# Side-chain changes in a minibinder against an RlpA family lipoprotein

The target was a septal ring lytic transglycosylase RlpA family lipoprotein from a Bacteroidota bacterium, possibly a single domain of it.

Target sequence: MGSVYAQELRNTGMASTYASCDVGQPTASGEVYQSTLYTACHATLPFGTVVRVTNLRTNKSVLVTINDRFDYKTNRVIDVSNVAATELGLFENVAPLVSIEVVSTPTEETKATTPANEG

Starting binder, 72 residues: SNRNRREVRLYITFLKVLIKEEDAKLTKLLFEHLQEYMAELEADGELTDEERKDYEEIKKVYDAFMARVAAQ

Folding the sequences together gives this model.
């Protein structure tokens, strides 16, 4: 884990969305990617975490649930589902920049349940 | 790798757009992210000379922009 400065930088930055060929493929959580569900890919947040994503160019916001991981090295802060990207206006400007804020996390009592991770 | 080079070039493209728009706050934010990305690539042994050259070129543009903003 980096310094406090490094953690703050990871809450803002570049964002993108999924390719059309990703539809129907498993995410890292085992859930199937569906372009119409409000889900996202994050480097480290636990699966099931709900975040508010705010597009810094449009000021639009959307809630998404983390269910995926980046499978490559990147400093992107989040990649969101296609429906979330549309609501954010992610493609309205060049340089899609966002901030994220954790709204809720799965608790130890709910334990990231085996059914969700097994798909 | 080609993905790393494409990511660095995306940062550069976006920085040029934000500078043209005179958006000093978002320009600074994105440049700091590029610096962190470059540091992570270097720490993992993945940073090439071409990426270093690309970074140095945009850094000159960025430094000039921020100096102009500070002088206003």
């Amino acid at each position: 884990m980096g310094s406090v400065y490094a953690q703050e930088l990871r809450n803002t930055g570049m964002a993108s969305t999924y390719a059309s060929c990703d539809v129907g493929q498993p995410t890292a959580s085992g859930e199937v990617y569906q372009s119409t569900l409000y889900t996202a890919c994050h480097a480290t947040l636990p699966f099931g975490t709900v975040v508010r994503v705010t597009n810094l160019r449009t000021n639009k916001s959307v809630l998404v649930t983390i269910n995926d991981r980046f499978d490559y090295k990147t400093n992107r802060v989040i990649d969101v589902s296609n429906v979330a990207a549309t609501e954010l206006g992610l493609f309205e400007n060049v340089a899609p920049l966002v901030s994220i804020e954790v709204v809720s996390t799965p608790t130890e009592e709910t334990k990231a349940t085996t059914p969700a991770n097994e798909g | 790798s080609n993905r790393n080079r494409r990511e660095v070039r995306l940062y550069i493209t976006f920085l040029k757009v934000l500078i043209k728009e005179e958006d000093a706050k978002l320009t600074k934010l994105l440049f700091e992210h590029l610096q962190e990305y470059m540091a992570e690539l270097e720490a993992d042994g993945e940073l090439t000379d071409e990426e270093r050259k690309d970074y140095e070129e945009i850094k000159k543009v960025y430094d000039a922009f921020m100096a102009r903003v500070a002088a206003q």

The target site combined a nonpolar patch (Met14, Leu56 and Val94 to Leu97) with Thr12, Arg57 and a largely polar loop from Tyr72 to Arg76. A target helix carrying Tyr5, Glu8 and Leu9 lay alongside. The binder met this surface with two helices.

Every structure and binding effect described here was predicted by computation, not measured. Each mutant was made from the best binder so far, called the reference, and compared with it.

## 1. Leu10Glu/Phe14Tyr/Glu32Ala

Leu10Glu/Phe14Tyr/Glu32Ala was expected to improve binding, and the mutant became the reference. In the first helix, Tyr14 kept the ring's contacts with target Met14, Ala95 and Pro96, though not Val94. Glu10 and Ala32 only brushed the target, while second-helix Leu26, Leu29 and Leu30 gained packing on target Arg57, Glu8 and Leu97, respectively. Closer seating of that helix may explain the gain.

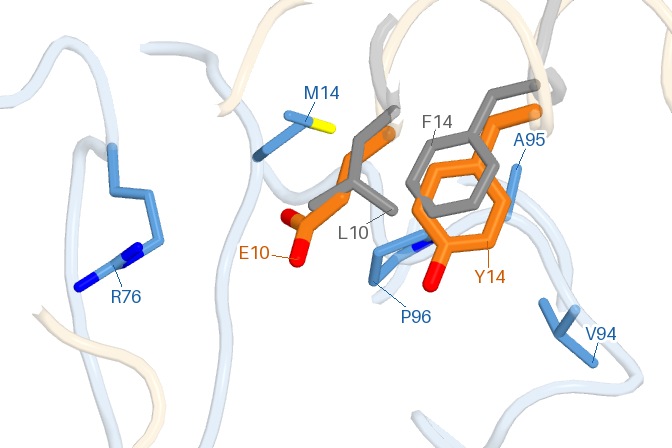
Phe14Tyr and Leu10Glu near target Met14, Arg76 and Val94 to Pro96, with old side chains gray, new ones orange and target residues blue. Throughout, dashed lines are the polar contacts of just the one model drawn; the text counts only contacts that most of the models share.

## 2. Leu18Gly/Lys28Leu/Tyr37Gln

Adding Leu18Gly/Lys28Leu/Tyr37Gln was predicted to make binding far weaker, and no reliable complex emerged. Leu18 had rested on target Arg57 and Ala95, Lys28 had hydrogen-bonded to target Tyr5, and Tyr37 had lain against target Asn75. Glycine removes a side chain and destabilizes helices, and leucine cannot supply lysine's hydrogen bond, so several causes were plausible.

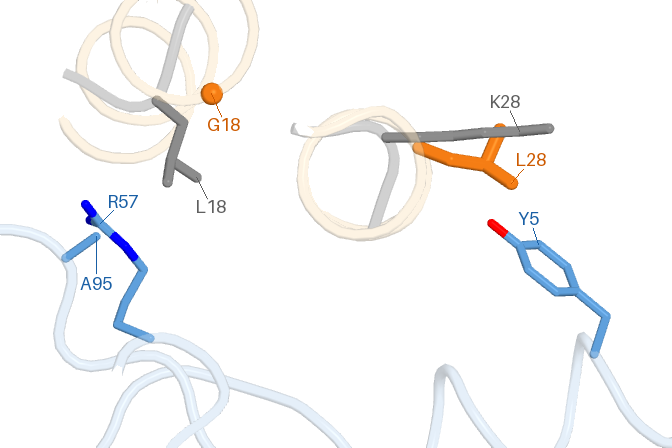
Lys28Leu and Leu18Gly with target Tyr5, Arg57 and Ala95.

## 3. Glu7Arg/Tyr14Thr/Leu29Val

Glu7Arg/Tyr14Thr/Leu29Val was a large predicted regression from the reference, with no dependable binding mode. Arginine put a positive charge where Glu7 had paired with target Arg76. Short, branched side chains replaced Tyr14 on the nonpolar patch and Leu29 against target Glu8, Thr12 and Leu97. Both repulsion and lost packing may have contributed.

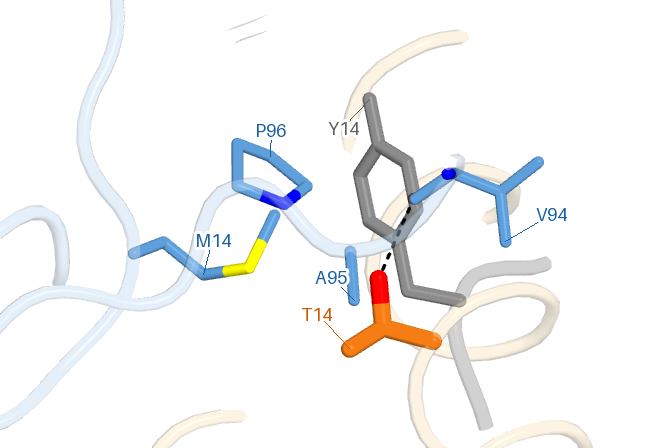
Tyr14Thr with target Met14, Val94, Ala95 and Pro96.

## 4. Val17Leu/Glu21Asp

With Val17Leu/Glu21Asp in place, the binder was predicted to outbind the reference, and replaced it. Asp21, in the first helix, kept the salt bridge to target Arg57 and also packed against it, so the shorter acid may have fitted more snugly. Position 17 merely traded a glancing contact with target Arg57 for one with Asn93. Neither change was tested alone.

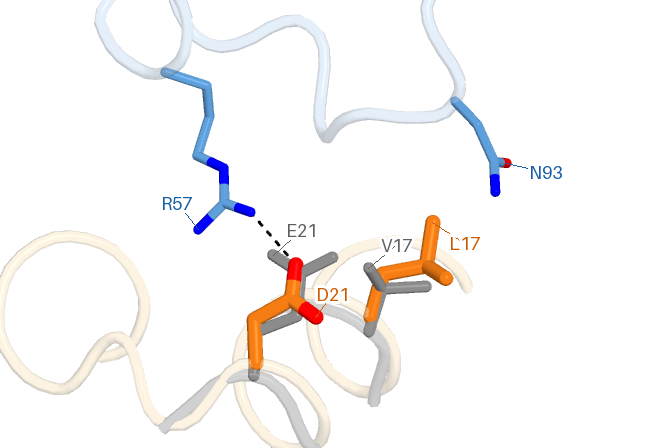
Glu21Asp and Val17Leu with target Arg57 and Asn93.

## 5. Leu29Tyr/Glu46Leu

Leu29Tyr/Glu46Leu was expected to weaken binding greatly, and gave no trustworthy complex. Leu29 had fitted among target Glu8, Thr12 and Leu97, where tyrosine may have been too bulky. Glu46, in a binder loop, had made no lasting contact, although a greasy residue there could have disturbed the binder itself.

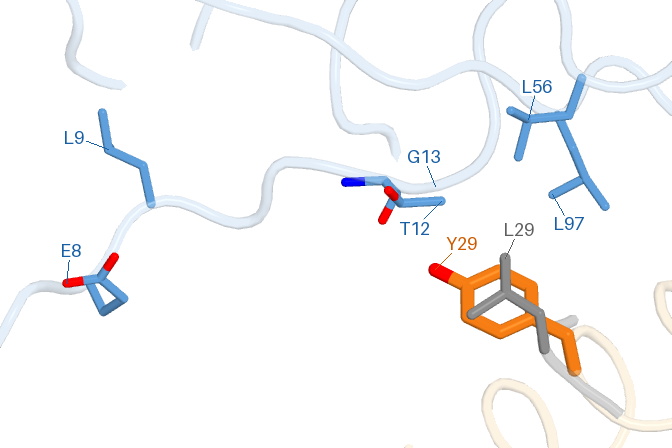
Leu29Tyr with target Glu8, Leu9, Thr12, Gly13, Leu56 and Leu97.

## 6. Leu17Phe/Leu18Ile

Adding Leu17Phe/Leu18Ile made predicted binding much weaker, leaving the binder's placement uncertain. Leu17 had only grazed target Asn93, whereas Leu18 had packed on target Arg57 and Ala95. Both replacements were hydrophobic, so shape was the likelier problem: phenylalanine is larger, and isoleucine branches next to the backbone.

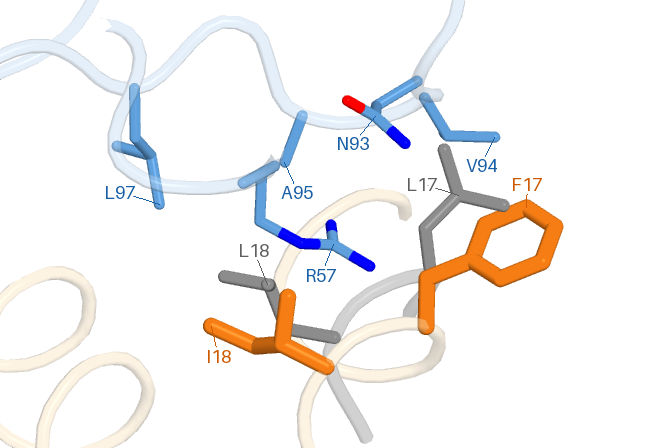
Leu18Ile and Leu17Phe with target Arg57, Asn93, Val94, Ala95 and Leu97.

## 7. Glu10Asp/Asp21Asn

Glu10Asp/Asp21Asn was computed to be a large step back from the reference. Glu10 by now formed a salt bridge with target Arg76, and Asp10 preserved it. Neutral Asn21, however, lost both the salt bridge and the packing with target Arg57, making the missing charge the likelier cause. Binder Leu29 also left target Leu97, and binder His33 lost its hydrogen bond to target Thr12.

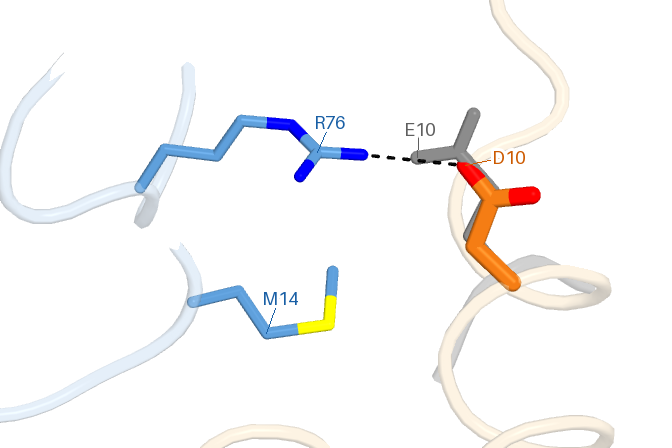
Glu10Asp with target Met14 and Arg76.

## 8. Arg3Lys/Ala32Lys

With Arg3Lys/Ala32Lys in place, the modelled binder fell far short of the reference. Lys3 still lay on target Tyr72, but Lys32 lost the contact alanine had made with target Tyr5, perhaps being too long and charged for that spot. Binder Asp21, Leu29 and His33 also lost packing on target Arg57, Thr12 and Leu9, respectively.

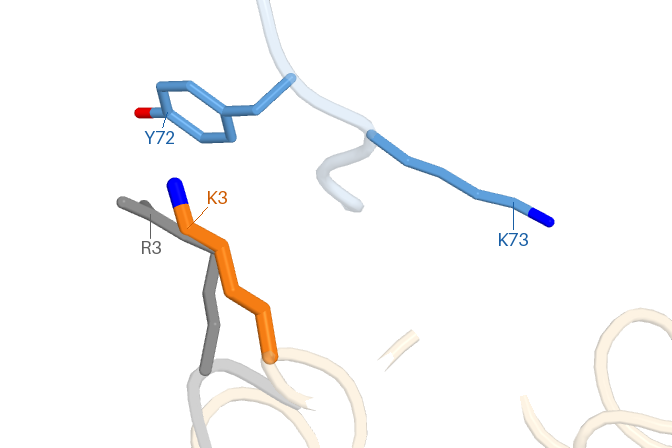
Arg3Lys with target Tyr72 and Lys73.

## 9. Tyr37Gly/Asp44Glu

Tyr37Gly/Asp44Glu was expected to weaken binding sharply. Both changes lay in the second helix, facing the polar loop. Gly37 had no ring to lay against target Asn75, and Glu44, despite keeping the charge, lost the salt bridge to target Lys73. Binder Arg3 and Arg6 also came near the like-charged target Arg76, suggesting a less favorable seating.

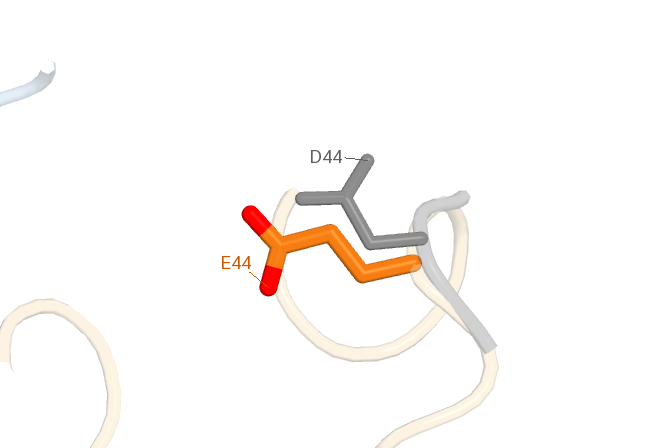
Asp44Glu, with the old binder laid onto the new pose and no target residue close enough to draw.

## 10. Leu18Ala/Glu36Arg

Adding Leu18Ala/Glu36Arg was predicted to loosen binding severely, and no convincing complex formed. Alanine shortened the side chain that had covered target Arg57 and Ala95, while Glu36 had scarcely reached target Leu9. Replacing Leu18 had again coincided with an unreliable complex, though always alongside other changes.

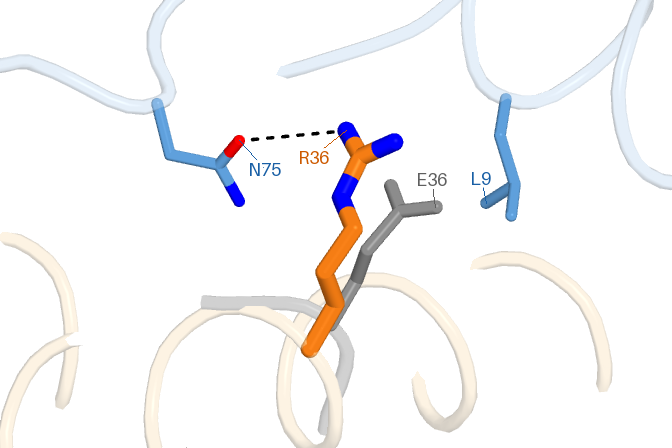
Glu36Arg with target Leu9 and Asn75.

## 11. Arg3Asp/Glu36Arg

Arg3Asp/Glu36Arg was a predicted regression from the reference, though a less severe one. Arg3 had lain against the ring of target Tyr72, and the short, acidic Asp3 made no stable contact. Arg36 skimmed target Leu9 as glutamate had. The complex survived with Arg36 present, which pointed to Leu18Ala as the larger problem in the previous mutant.

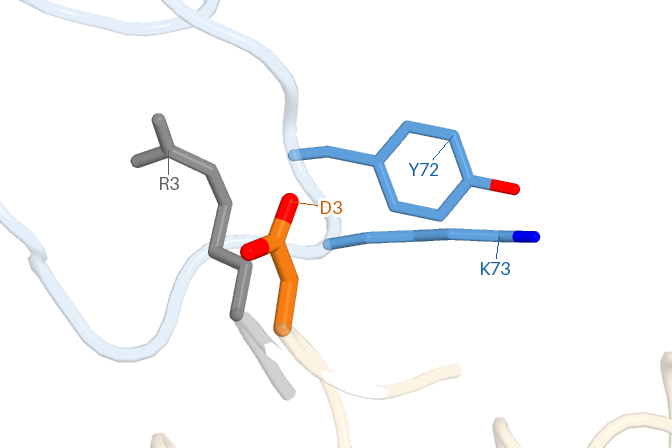
Arg3Asp with target Tyr72 and Lys73.

## 12. Asp21Glu/Tyr37Phe/Met38Val

With Asp21Glu/Tyr37Phe/Met38Val in place, the binder was predicted to underperform the reference badly. Glu21 kept the salt bridge to target Arg57, but both it and Leu18 stopped packing there, consistent with aspartate fitting better. Phe37 lost touch with target Asn75. Position 38 made no steady contact either way, although valine is a poorer helix former than methionine.

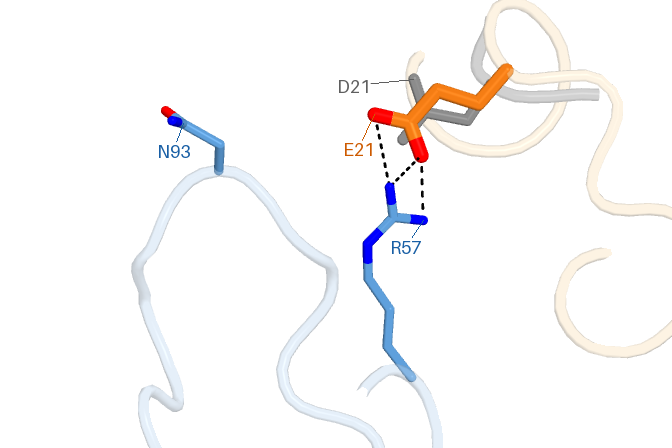
Asp21Glu with target Arg57 and Asn93.

## 13. Glu7Ile/Leu26Phe

Glu7Ile/Leu26Phe was expected to weaken binding substantially. Ile7 packed on target Tyr72 but could not replace glutamate's hydrogen bond to target Thr74. Phe26 kept target Leu56 and Leu97 while losing Arg57. Binder Leu18 also left target Arg57, and Leu29 and Leu30 left target Leu97, as though the larger ring had propped its neighbors away.

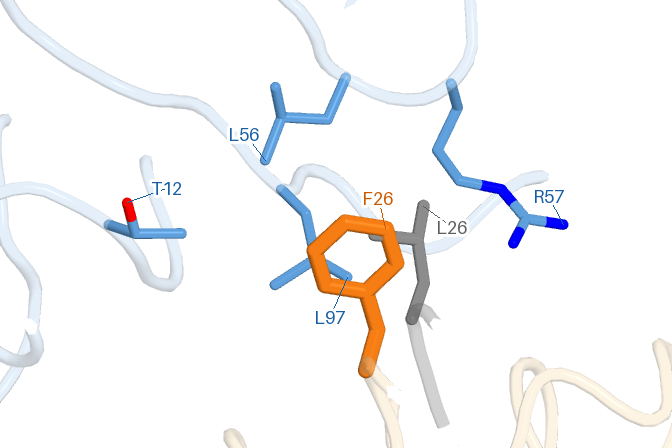
Leu26Phe with target Thr12, Leu56, Arg57 and Leu97.

## 14. Leu30Ala/Tyr37Phe

Adding Leu30Ala/Tyr37Phe was predicted to make binding tighter, and the mutant became the reference. Phe37 stayed against target Asn75 this time, so the hydroxyl was dispensable for that contact. Ala30 gave up leucine's packing on target Met14 and Leu97, retaining only a light touch on the latter.

The first helix appeared to resettle. Its Glu7 gained a hydrogen bond to the backbone of target Asn75, and Glu10 reached target Ala95 as Tyr14 and Leu18 left it. Asp21 lost its packing on target Arg57, and Arg6 approached target Arg76. These mixed shifts did not clearly explain the gain.

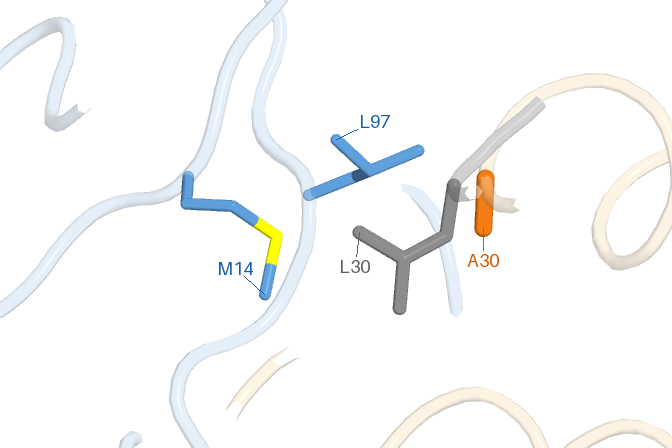
Leu30Ala with target Met14 and Leu97.

## 15. Arg3Lys/Glu7Leu

Arg3Lys/Glu7Leu marked a steep predicted decline from the reference. Lys3 lost arginine's packing on target Tyr72 and Thr74. Leu7 touched target Asn75 but could not make glutamate's hydrogen bonds to that residue's backbone or to Thr74. Binder Tyr11 also lost its hydrogen bond to target Asn75, suggesting that the loop needed polar partners.

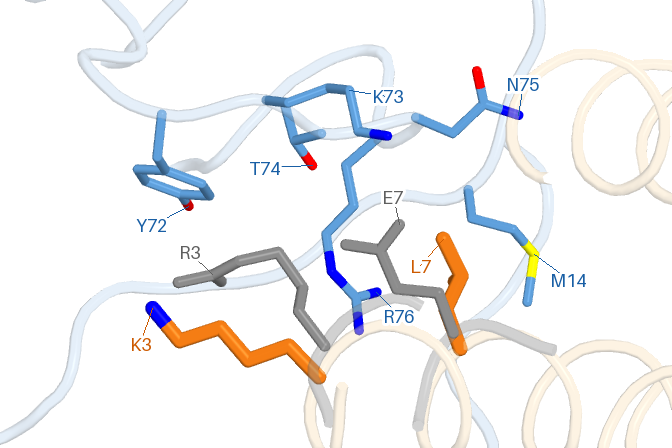
Glu7Leu and Arg3Lys with target Met14 and Tyr72 to Arg76.

## 16. Ala32Glu/His33Asn

With Ala32Glu/His33Asn in place, the binder was computed to trail the reference by a wide margin. Like lysine earlier, Glu32 failed to engage target Tyr5. His33 had packed on target Leu9, Thr12 and Leu97 and hydrogen-bonded to Thr12, whereas the smaller Asn33 kept only Leu97. A new salt bridge from binder Glu40 to target Arg10 evidently did not compensate.

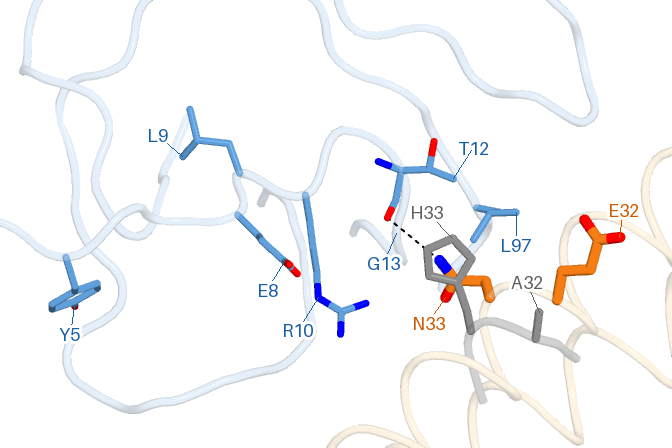
His33Asn and Ala32Glu with target Tyr5, Glu8, Leu9, Arg10, Thr12, Gly13 and Leu97.

## The final design

Mutant 14 was the best overall, with a confidently modelled interface and far better predicted binding than the start. It carried Leu10Glu/Phe14Tyr/Val17Leu/Glu21Asp/Leu30Ala/Glu32Ala/Tyr37Phe.

Final sequence: SNRNRREVREYITYLKLLIKDEDAKLTKLAFAHLQEFMAELEADGELTDEERKDYEEIKKVYDAFMARVAAQ

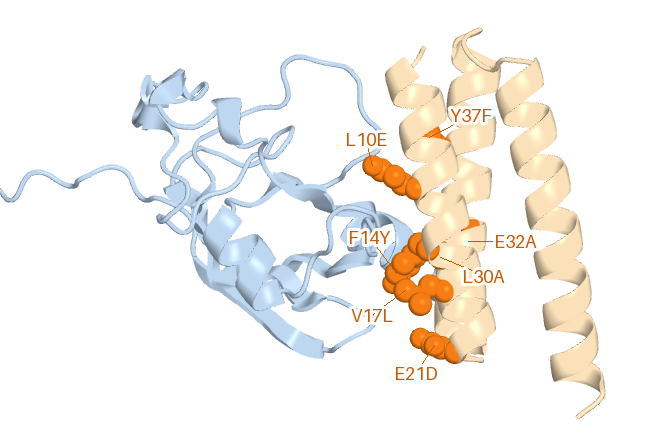
The whole final complex, with the target pale blue, the binder pale orange and side chains that differ from the start as orange spheres.

## What the target wants from a binder

Because changes came in groups, the preferences at single positions remained inferences. Over the nonpolar patch and neighboring Arg57, the predictions favored an aromatic residue at binder position 14 and leucines at 17, 18, 26 and 29. Alanine sufficed at 30 and suited position 32, against target Tyr5. His33 supplied both packing and a hydrogen bond at target Thr12.

Around this core, they favored acids facing the target's basic residues: binder Asp21 at Arg57, Glu10 at Arg76 and Asp44 at Lys73. Along the target's polar loop, they favored binder Arg3 on Tyr72, Glu7 and Tyr11 as hydrogen-bond partners, and an aromatic ring at 37 against Asn75.

The changes to avoid, on these predictions, were shrinking binder residues 14 or 33, reshaping Leu18 or Leu29, enlarging 26, removing the acid at 7 or 21, and placing a long charged side chain at 32. Even conservative swaps such as Arg3Lys and Asp44Glu appeared only in mutants predicted to bind far more weakly.